# A nanobody against an AsnC family transcriptional regulator

The nanobody covered a surface of helix, strand and loop on an AsnC family transcriptional regulator from Sphingomonadaceae, where hydrophobic side chains lay among polar and charged ones.

Target sequence: MAKERLDSFDRRILEILQLNGELGPSELSARIHLSASQCSRRLQRLREEGYIQRTAAILDPEKLNLGISAYVSVRLRSQSTEIVSAFRERVEALPEVVSCDYTTGEIDFMLKVHTHDLASYSEFVNAKLFDGDLIDNMRTFVIMQQLKRTTSLTLDYC

Starting nanobody: EVQLLESGGGLVQPGGSLRLSCAASGFNGEFSLLSWVRQAPGKGPEWVSGILMYNGKTYYADSVKGRFTISRDNSKNTLYLQMNSLRAEDTAVYYCARDVVFFSLGGPDYRGQGTLVTVSS

Predicted structure:
């Protein structure tokens, strides 16, 4: 289990970096009871072992004039490898789509999309996303209010 | 049971006006995206206008902006489309829809049967 490979210092480093990924070994050393060199070694190992995949800025959609955020459910015409691959390739090319999950259940994919407004969302769907050869059904769920949004993952299971 | 029933279509001359109605029942409209979508003969569906019911914000396609006005009467659960300065290219079947902006594949629970608007001299 991953629990046997992370100690309490590793978990504290991960907790801190999930909130501020710009902190380096000296800043981490100031916050936990390890030397800067020990923090540096642990941080390198956590990155090499894949616990830390990457560090990126989190942007505010409102300040970028992305006033409509929506989840989009998609049901494909079939589950054939050809249709699934074609849909994946289409979605990967669309910067308006920030996530695409292949799910169990009655739908095939759940996308998250940002556009400027509902009119630009409609244009995006009609011109770029929808393809009647691939897609059987689509529904839009406009996000009314963002009640909780975090990139942090619990460390309680590790 | 969800029902959407459009009415108010008809024949009108260019430059004229019509008001479409959509009676909606069987769902909580307060948390819905409600839209008008139209389909002209031989063409695919075109989203025309929408309203986010929770905050009342309205949106329009460029082709109708300034000419059409979407509105509602929450006490009657009715959606309206006021269409002014009508043009021949506005000729289409107009559908009231929920939770879609493109619904060629949506089921009857998500759109009505439509109402025909014909703009002709």
């Amino acid at each position: 289990m991953a629990k046997e490979r992370l100690d309490s210092f590793d978990r504290r480093i991960l907790e801190i970096l999930q909130l501020n990924g710009e902190l380096g070994p000296s800043e981490l050393s100031a916050r936990i009871h390890l030397s800067a060199s020990q923090c540096s070694r642990r941080l390198q190992r956590l990155r090499e072992e894949g616990y830390i995949q990457r560090t990126a800025a989190i942007l505010d959609p409102e300040k970028l004039n992305l006033g409509i955020s929506a989840y989009v459910s998609v049901r494909l015409r079939s589950q054939s490898t050809e249709i699934v691959s074609a849909f994946r390739e289409r979605v990967e090319a669309l910067p308006e789509v920030v996530s695409c999950d292949y799910t169990t259940g009655e739908i095939d994919f759940m996308l998250k999309v940002h556009t400027h407004d509902l009119a630009s969302y409609s244009e995006f769907v009609n011109a770029k996303l929808f393809d009647g050869d691939l897609i059987d059904n689509m529904r839009t769920f406009v996000i009314m209010q963002q009640l909780k949004r975090t990139t942090s993952l619990t460390l309680d299971y590790c | 049971e969800v029902q959407l029933l459009e009415s108010g279509g008809g024949l009108v001359q260019p430059g004229g006006s019509l008001r479409l109605s959509c009676a909606a029942s069987g769902f909580n409209g307060e948390f819905s995206l409600l839209s008008w979508v139209r389909q002209a003969p031989g063409k695919g569906p075109e989203w025309v206008s929408g309203i986010l019911m929770y905050n009342g914000k309205t949106y329009y396609a460029d082709s109708v902006k300034g000419r059409f006005t979407i509105s509602r009467d929450n006490s009657k659960n009715t959606l309206y489309l006021q269409m002014n300065s009508l043009r021949a290219e506005d000729t289409a079947v107009y559908y009231c829809a929920r939770d879609v902006v493109f619904f060629s594949l949506g089921g009857p629970d998500y759109r009505g049967q439509g109402t025909l608007v014909t703009v002709s001299s």

Residues were numbered sequentially along each chain, not by an antibody scheme. The target offered a helical face from Leu118 to Asn126, a loop bearing Phe130, and a strand from Asp136 to Val142 leading to Met144. All structures and outcomes came from comparing computed models, not from measurement. Each design made replacements in the template, the best nanobody so far.

## CDR3 at the helix and adjoining loop

The first design, Val101Phe with Phe102Ser, was predicted to underperform the template. Val101 had rested against target Tyr121, Ser122 and Val125, and Phe102 against target Asn126 and Phe130. The variant could not be placed reliably, so crowding at 101 and lost packing at 102 were only possible causes.

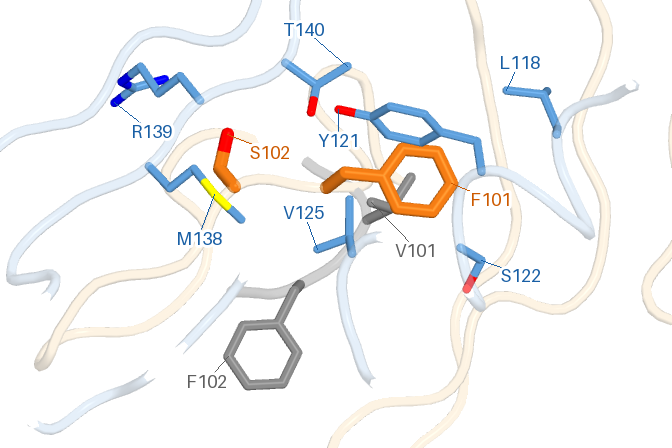
Val101Phe and Phe102Ser, with old side chains gray, new ones orange, and target residues including Tyr121, Ser122 and Val125 blue. Only one of the repeated predictions is pictured each time, with dashes for its possible hydrogen bonds; the discussion ignores those that don't recur across predictions.

After Phe102Leu and Leu105Arg, the nanobody was expected to bind far more loosely. The pair removed the ring beside target Phe130 and put a charge where Leu105 had grazed target Asn137. No dependable model emerged to explain the loss.

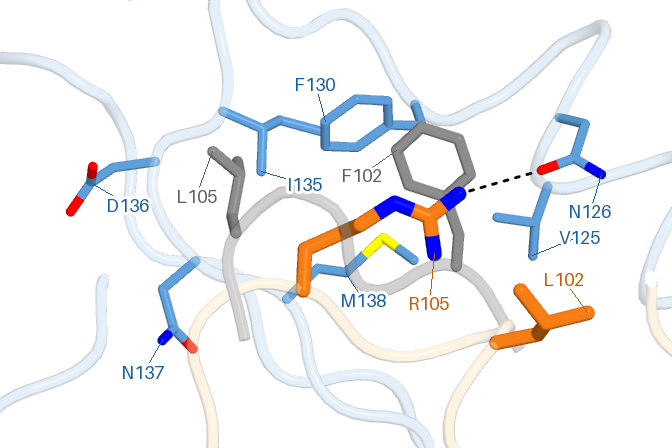
Phe102Leu and Leu105Arg with target Asn126, Phe130, Asp136 and Asn137.

## The CDR loops at Ala119 and Met144

Carrying Phe31Leu, Tyr59Asp and Ser104Ile, the nanobody improved in predicted binding and became the template. Leu31 kept the contact with target Met144, while Ile104 had no consistent partner. Tyr59 had leaned on target Asp117 and Leu118; Asp59 instead hydrogen-bonded to the target's Ala119 backbone, despite the like charge of Asp117. Binder Asp99 also gained hydrogen bonds to target Thr140. No single replacement could be credited.

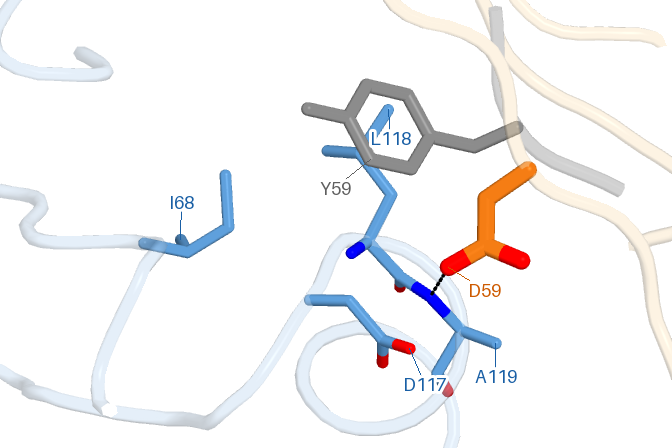
Tyr59Asp with target Asp117, Leu118 and Ala119.

If Tyr54Trp and Ile104Leu were made, binding was predicted to be better, and both were carried forward. Tyr54 had reached target Met144, whereas Trp54 also covered Val142, a contact that binder Leu52 gave up. Position 104 stayed unengaged, so the broader ring on this hydrophobic patch was the likelier, though unproven, cause.

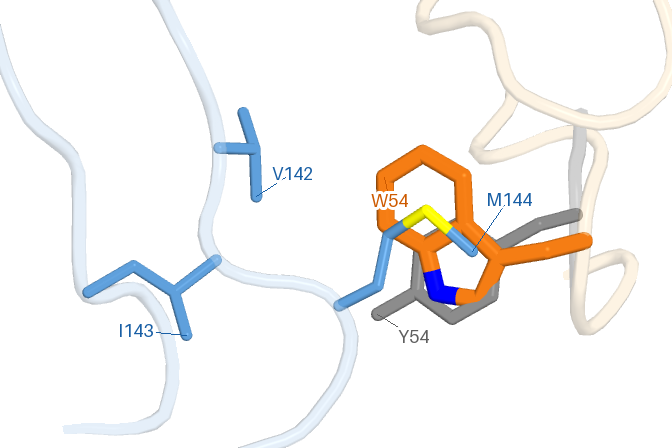
Tyr54Trp with target Val142 and Met144.

## The helical face around Leu118

On the next prediction, Val101Phe with Leu104Ser made binding weaker. Phe101 traded target Val125 for Leu118 and Tyr121, and Ser104 found no lasting contact. Although binder Phe103 gained target Phe130, binder Asp99 lost its hydrogen bonds and packing with target Thr140. The bulky ring may have shifted the loop.

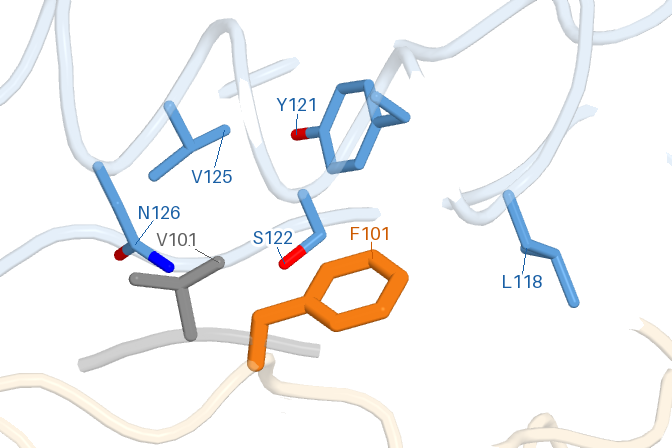
Val101Phe with target Leu118, Tyr121 and Val125.

With Gly50Leu, Val100Tyr and Leu105Thr, the modelled complex seemed much more loosely bound. Gly50 had skimmed target Leu118, Val100 had met target Tyr121 and Ser122, and Leu105 had covered target Phe130. Larger residues at 50 and 100 perhaps lacked room, but the variant's placement was too uncertain to tell.

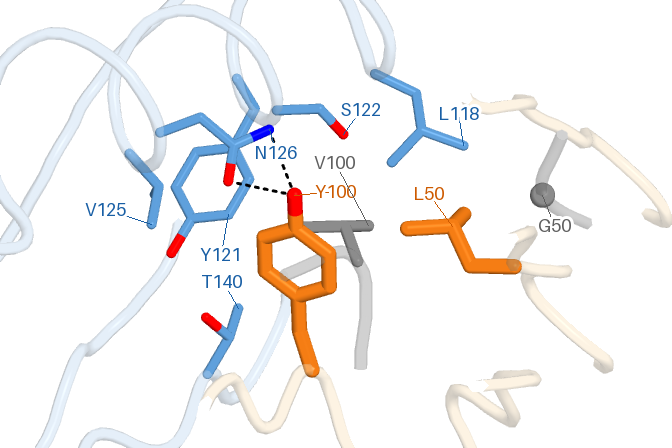
Val100Tyr and Gly50Leu with target Leu118, Tyr121 and Ser122.

The set Asp59Tyr and Phe103Tyr roughly matched the template in predicted binding and was not kept. Tyr59 exchanged hydrogen bonds to the target's Leu118 and Ala119 backbone for packing against Asp117 and Leu118. Tyr103 and binder Leu104 reached target Phe130 as binder Leu105 left it. Gains and losses may have cancelled.

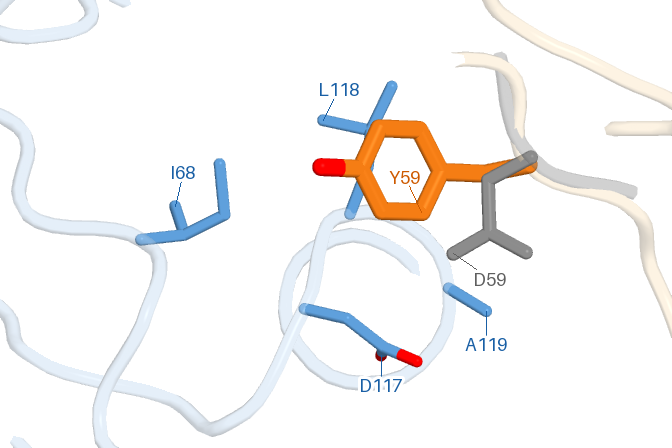
Asp59Tyr with target Asp117, Leu118 and Ala119.

After Trp54Phe and Asp59Trp, the nanobody was expected to bind far more loosely. Phe54 no longer reached target Val142, and binder Leu31 lost target Met144. Trp59 lay against target Ile68, Asp117 and Leu118 without the aspartate's hydrogen bonds. Its extra bulk apparently did not repay these losses.

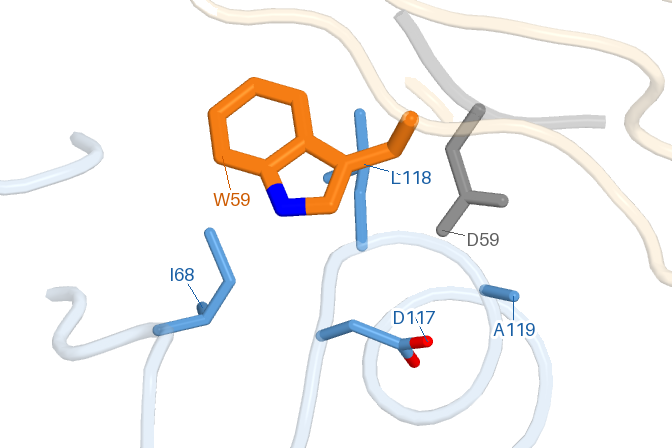
Asp59Trp with target Ile68, Asp117 and Leu118.

Carrying Gly50Arg and Val101Ile, the design was severely impaired in computed binding. Val101 had touched target Val125, and isoleucine added only one carbon. A long, charged arginine beside target Leu118 seemed the greater disturbance, though no trustworthy structure was available to show it.

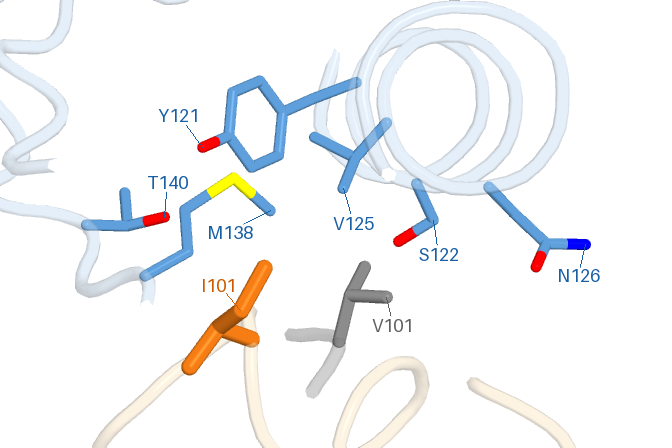
Val101Ile with target Tyr121, Ser122 and Val125.

## The strand and its charged edge

If Trp54Ile and Leu105Arg were made, binding was predicted to be much poorer. Ile54 kept target Met144 but lost Val142; binder Leu52 picked up both, while binder Leu31 lost Met144. Arg105 left target Phe130 and hydrogen-bonded to the target's Gly132 backbone, close against target Arg77. Reduced cover at 54 and charge repulsion could each have contributed.

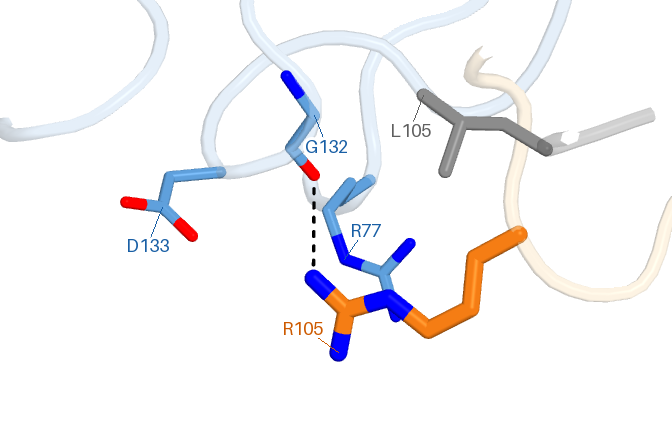
Leu105Arg with target Arg77, Gly132 and Asp133, the old binder overlaid on the new pose.

On this template, Phe102Leu with Leu105Arg made predicted binding stronger, and both were kept. Phe102 had only brushed target Asn126 and Met138, whereas Leu102 settled against Asn126 and made a backbone hydrogen bond to it. Arg105 again left Phe130 and lay near Arg77, but now formed a salt bridge with target Asp136 and a backbone hydrogen bond to target Asn137, plausibly offsetting the repulsion. The same pair had fared far worse in the starting nanobody, so its effect depended on the replacements adopted since.

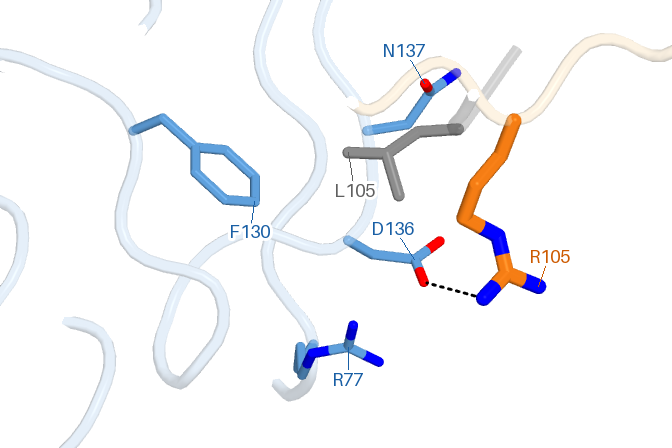
Leu105Arg with target Arg77, Asp136 and Asn137.

## Between Leu118, Thr140 and Val142

With Leu33His, Asp99Gln and Val100Ser, the modelled complex seemed far more loosely bound. Leu33 had bridged target Leu118 and Val142, Asp99 had hydrogen-bonded to target Thr140, and Val100 had lain along the helix. Two hydrophobic side chains turning polar might have been costly, but the new contacts could not be established.

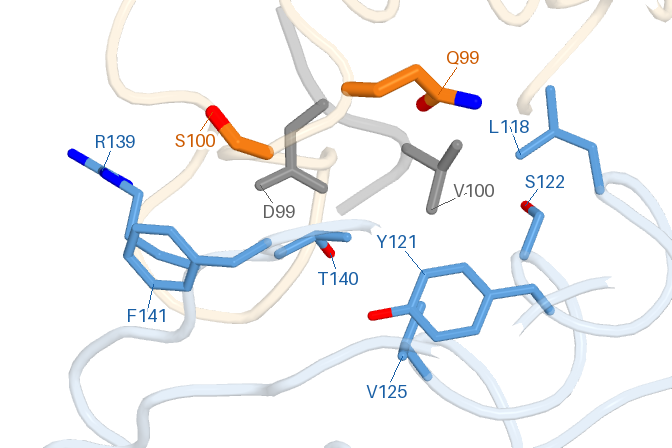
Val100Ser and Asp99Gln with target Tyr121, Ser122 and Thr140, the variant overlaid on the template's pose.

The set Gly50Gln, Leu52Pro and Trp54Tyr fell far below the template in predicted binding. Gly50 and Leu52 had faced target Leu118, and Trp54 had spanned target Val142 and Met144. Without a reliable placement, crowding at 50, a proline-distorted CDR2 and the smaller ring all remained candidates.

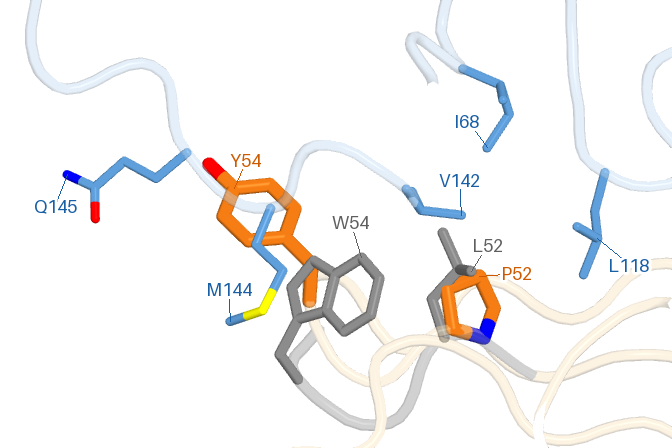
Trp54Tyr and Leu52Pro with target Leu118, Val142 and Met144, the variant overlaid on the template's pose.

After Leu33Asp and Trp54Tyr, the nanobody was expected to bind much more loosely. Both original residues had touched target Val142. Burying a carboxylate between target Leu118 and Val142 would probably have been unfavorable, although the model gave no convincing arrangement.

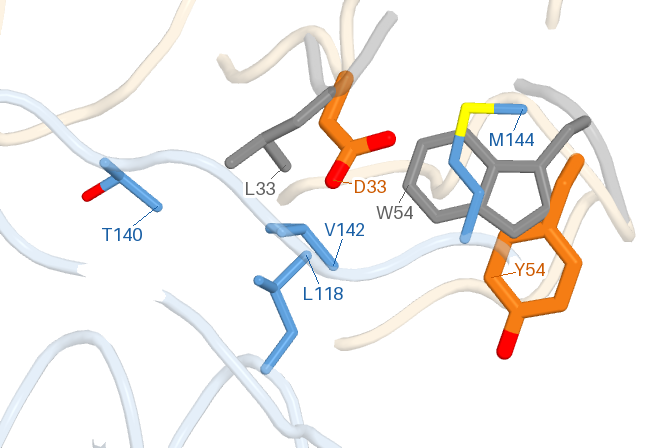
Trp54Tyr and Leu33Asp with target Leu118, Val142 and Met144, the variant overlaid on the template's pose.

Carrying Leu33Ile and Phe103Gly, the design was greatly impaired in predicted binding. Ile33 retained target Leu118 and Val142 and added Thr140. Gly103, however, scarcely reached target Phe130, where Phe103 had rested, and binder Arg105 lost its salt bridge. Removing the ring may have loosened CDR3, though that replacement was not tested alone.

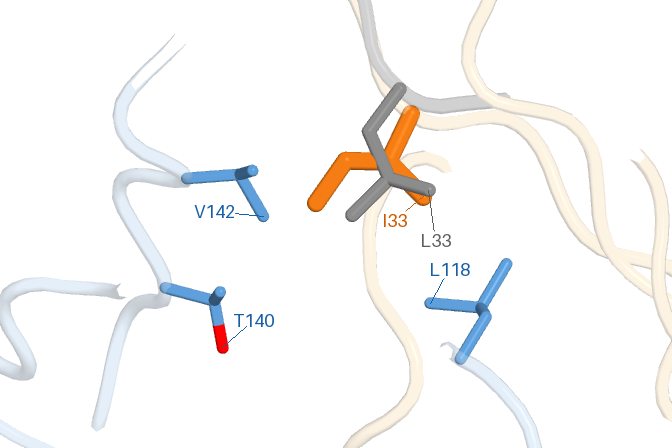
Leu33Ile with target Leu118, Thr140 and Val142.

## The whole interface

The best design carried Phe31Leu, Tyr54Trp, Tyr59Asp, Phe102Leu, Ser104Leu and Leu105Arg. It ranked far above the start, with a confidently predicted interface.

Final nanobody: EVQLLESGGGLVQPGGSLRLSCAASGFNGELSLLSWVRQAPGKGPEWVSGILMWNGKTDYADSVKGRFTISRDNSKNTLYLQMNSLRAEDTAVYYCARDVVLFLRGGPDYRGQGTLVTVSS

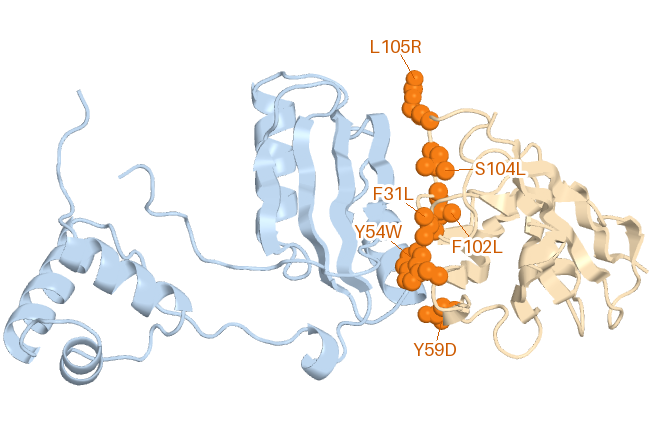
The final complex, with the target pale blue, the binder pale orange and side chains differing from the start as orange spheres.

The predictions favored hydrophobic cover for target Leu118, Val142 and Met144, supplied by binder Leu31, Leu33, Trp47, Leu52 and a broad Trp54. Binder Asp99 hydrogen-bonded to target Thr140, and binder Asp59 to the helix backbone, although Tyr59 was tolerated alongside Tyr103. In CDR3, the favored combination had compact valines at 100 and 101, Leu102 at target Asn126, an aromatic 103 at target Phe130, and Arg105 where it could reach target Asp136.

The predictions disfavored designs with bulk at binder position 50, polar residues at 33, proline at 52, smaller residues at 54, tryptophan at 59, larger residues at 101 or glycine at 103. Each of these came with other replacements, so their individual costs remained inferences.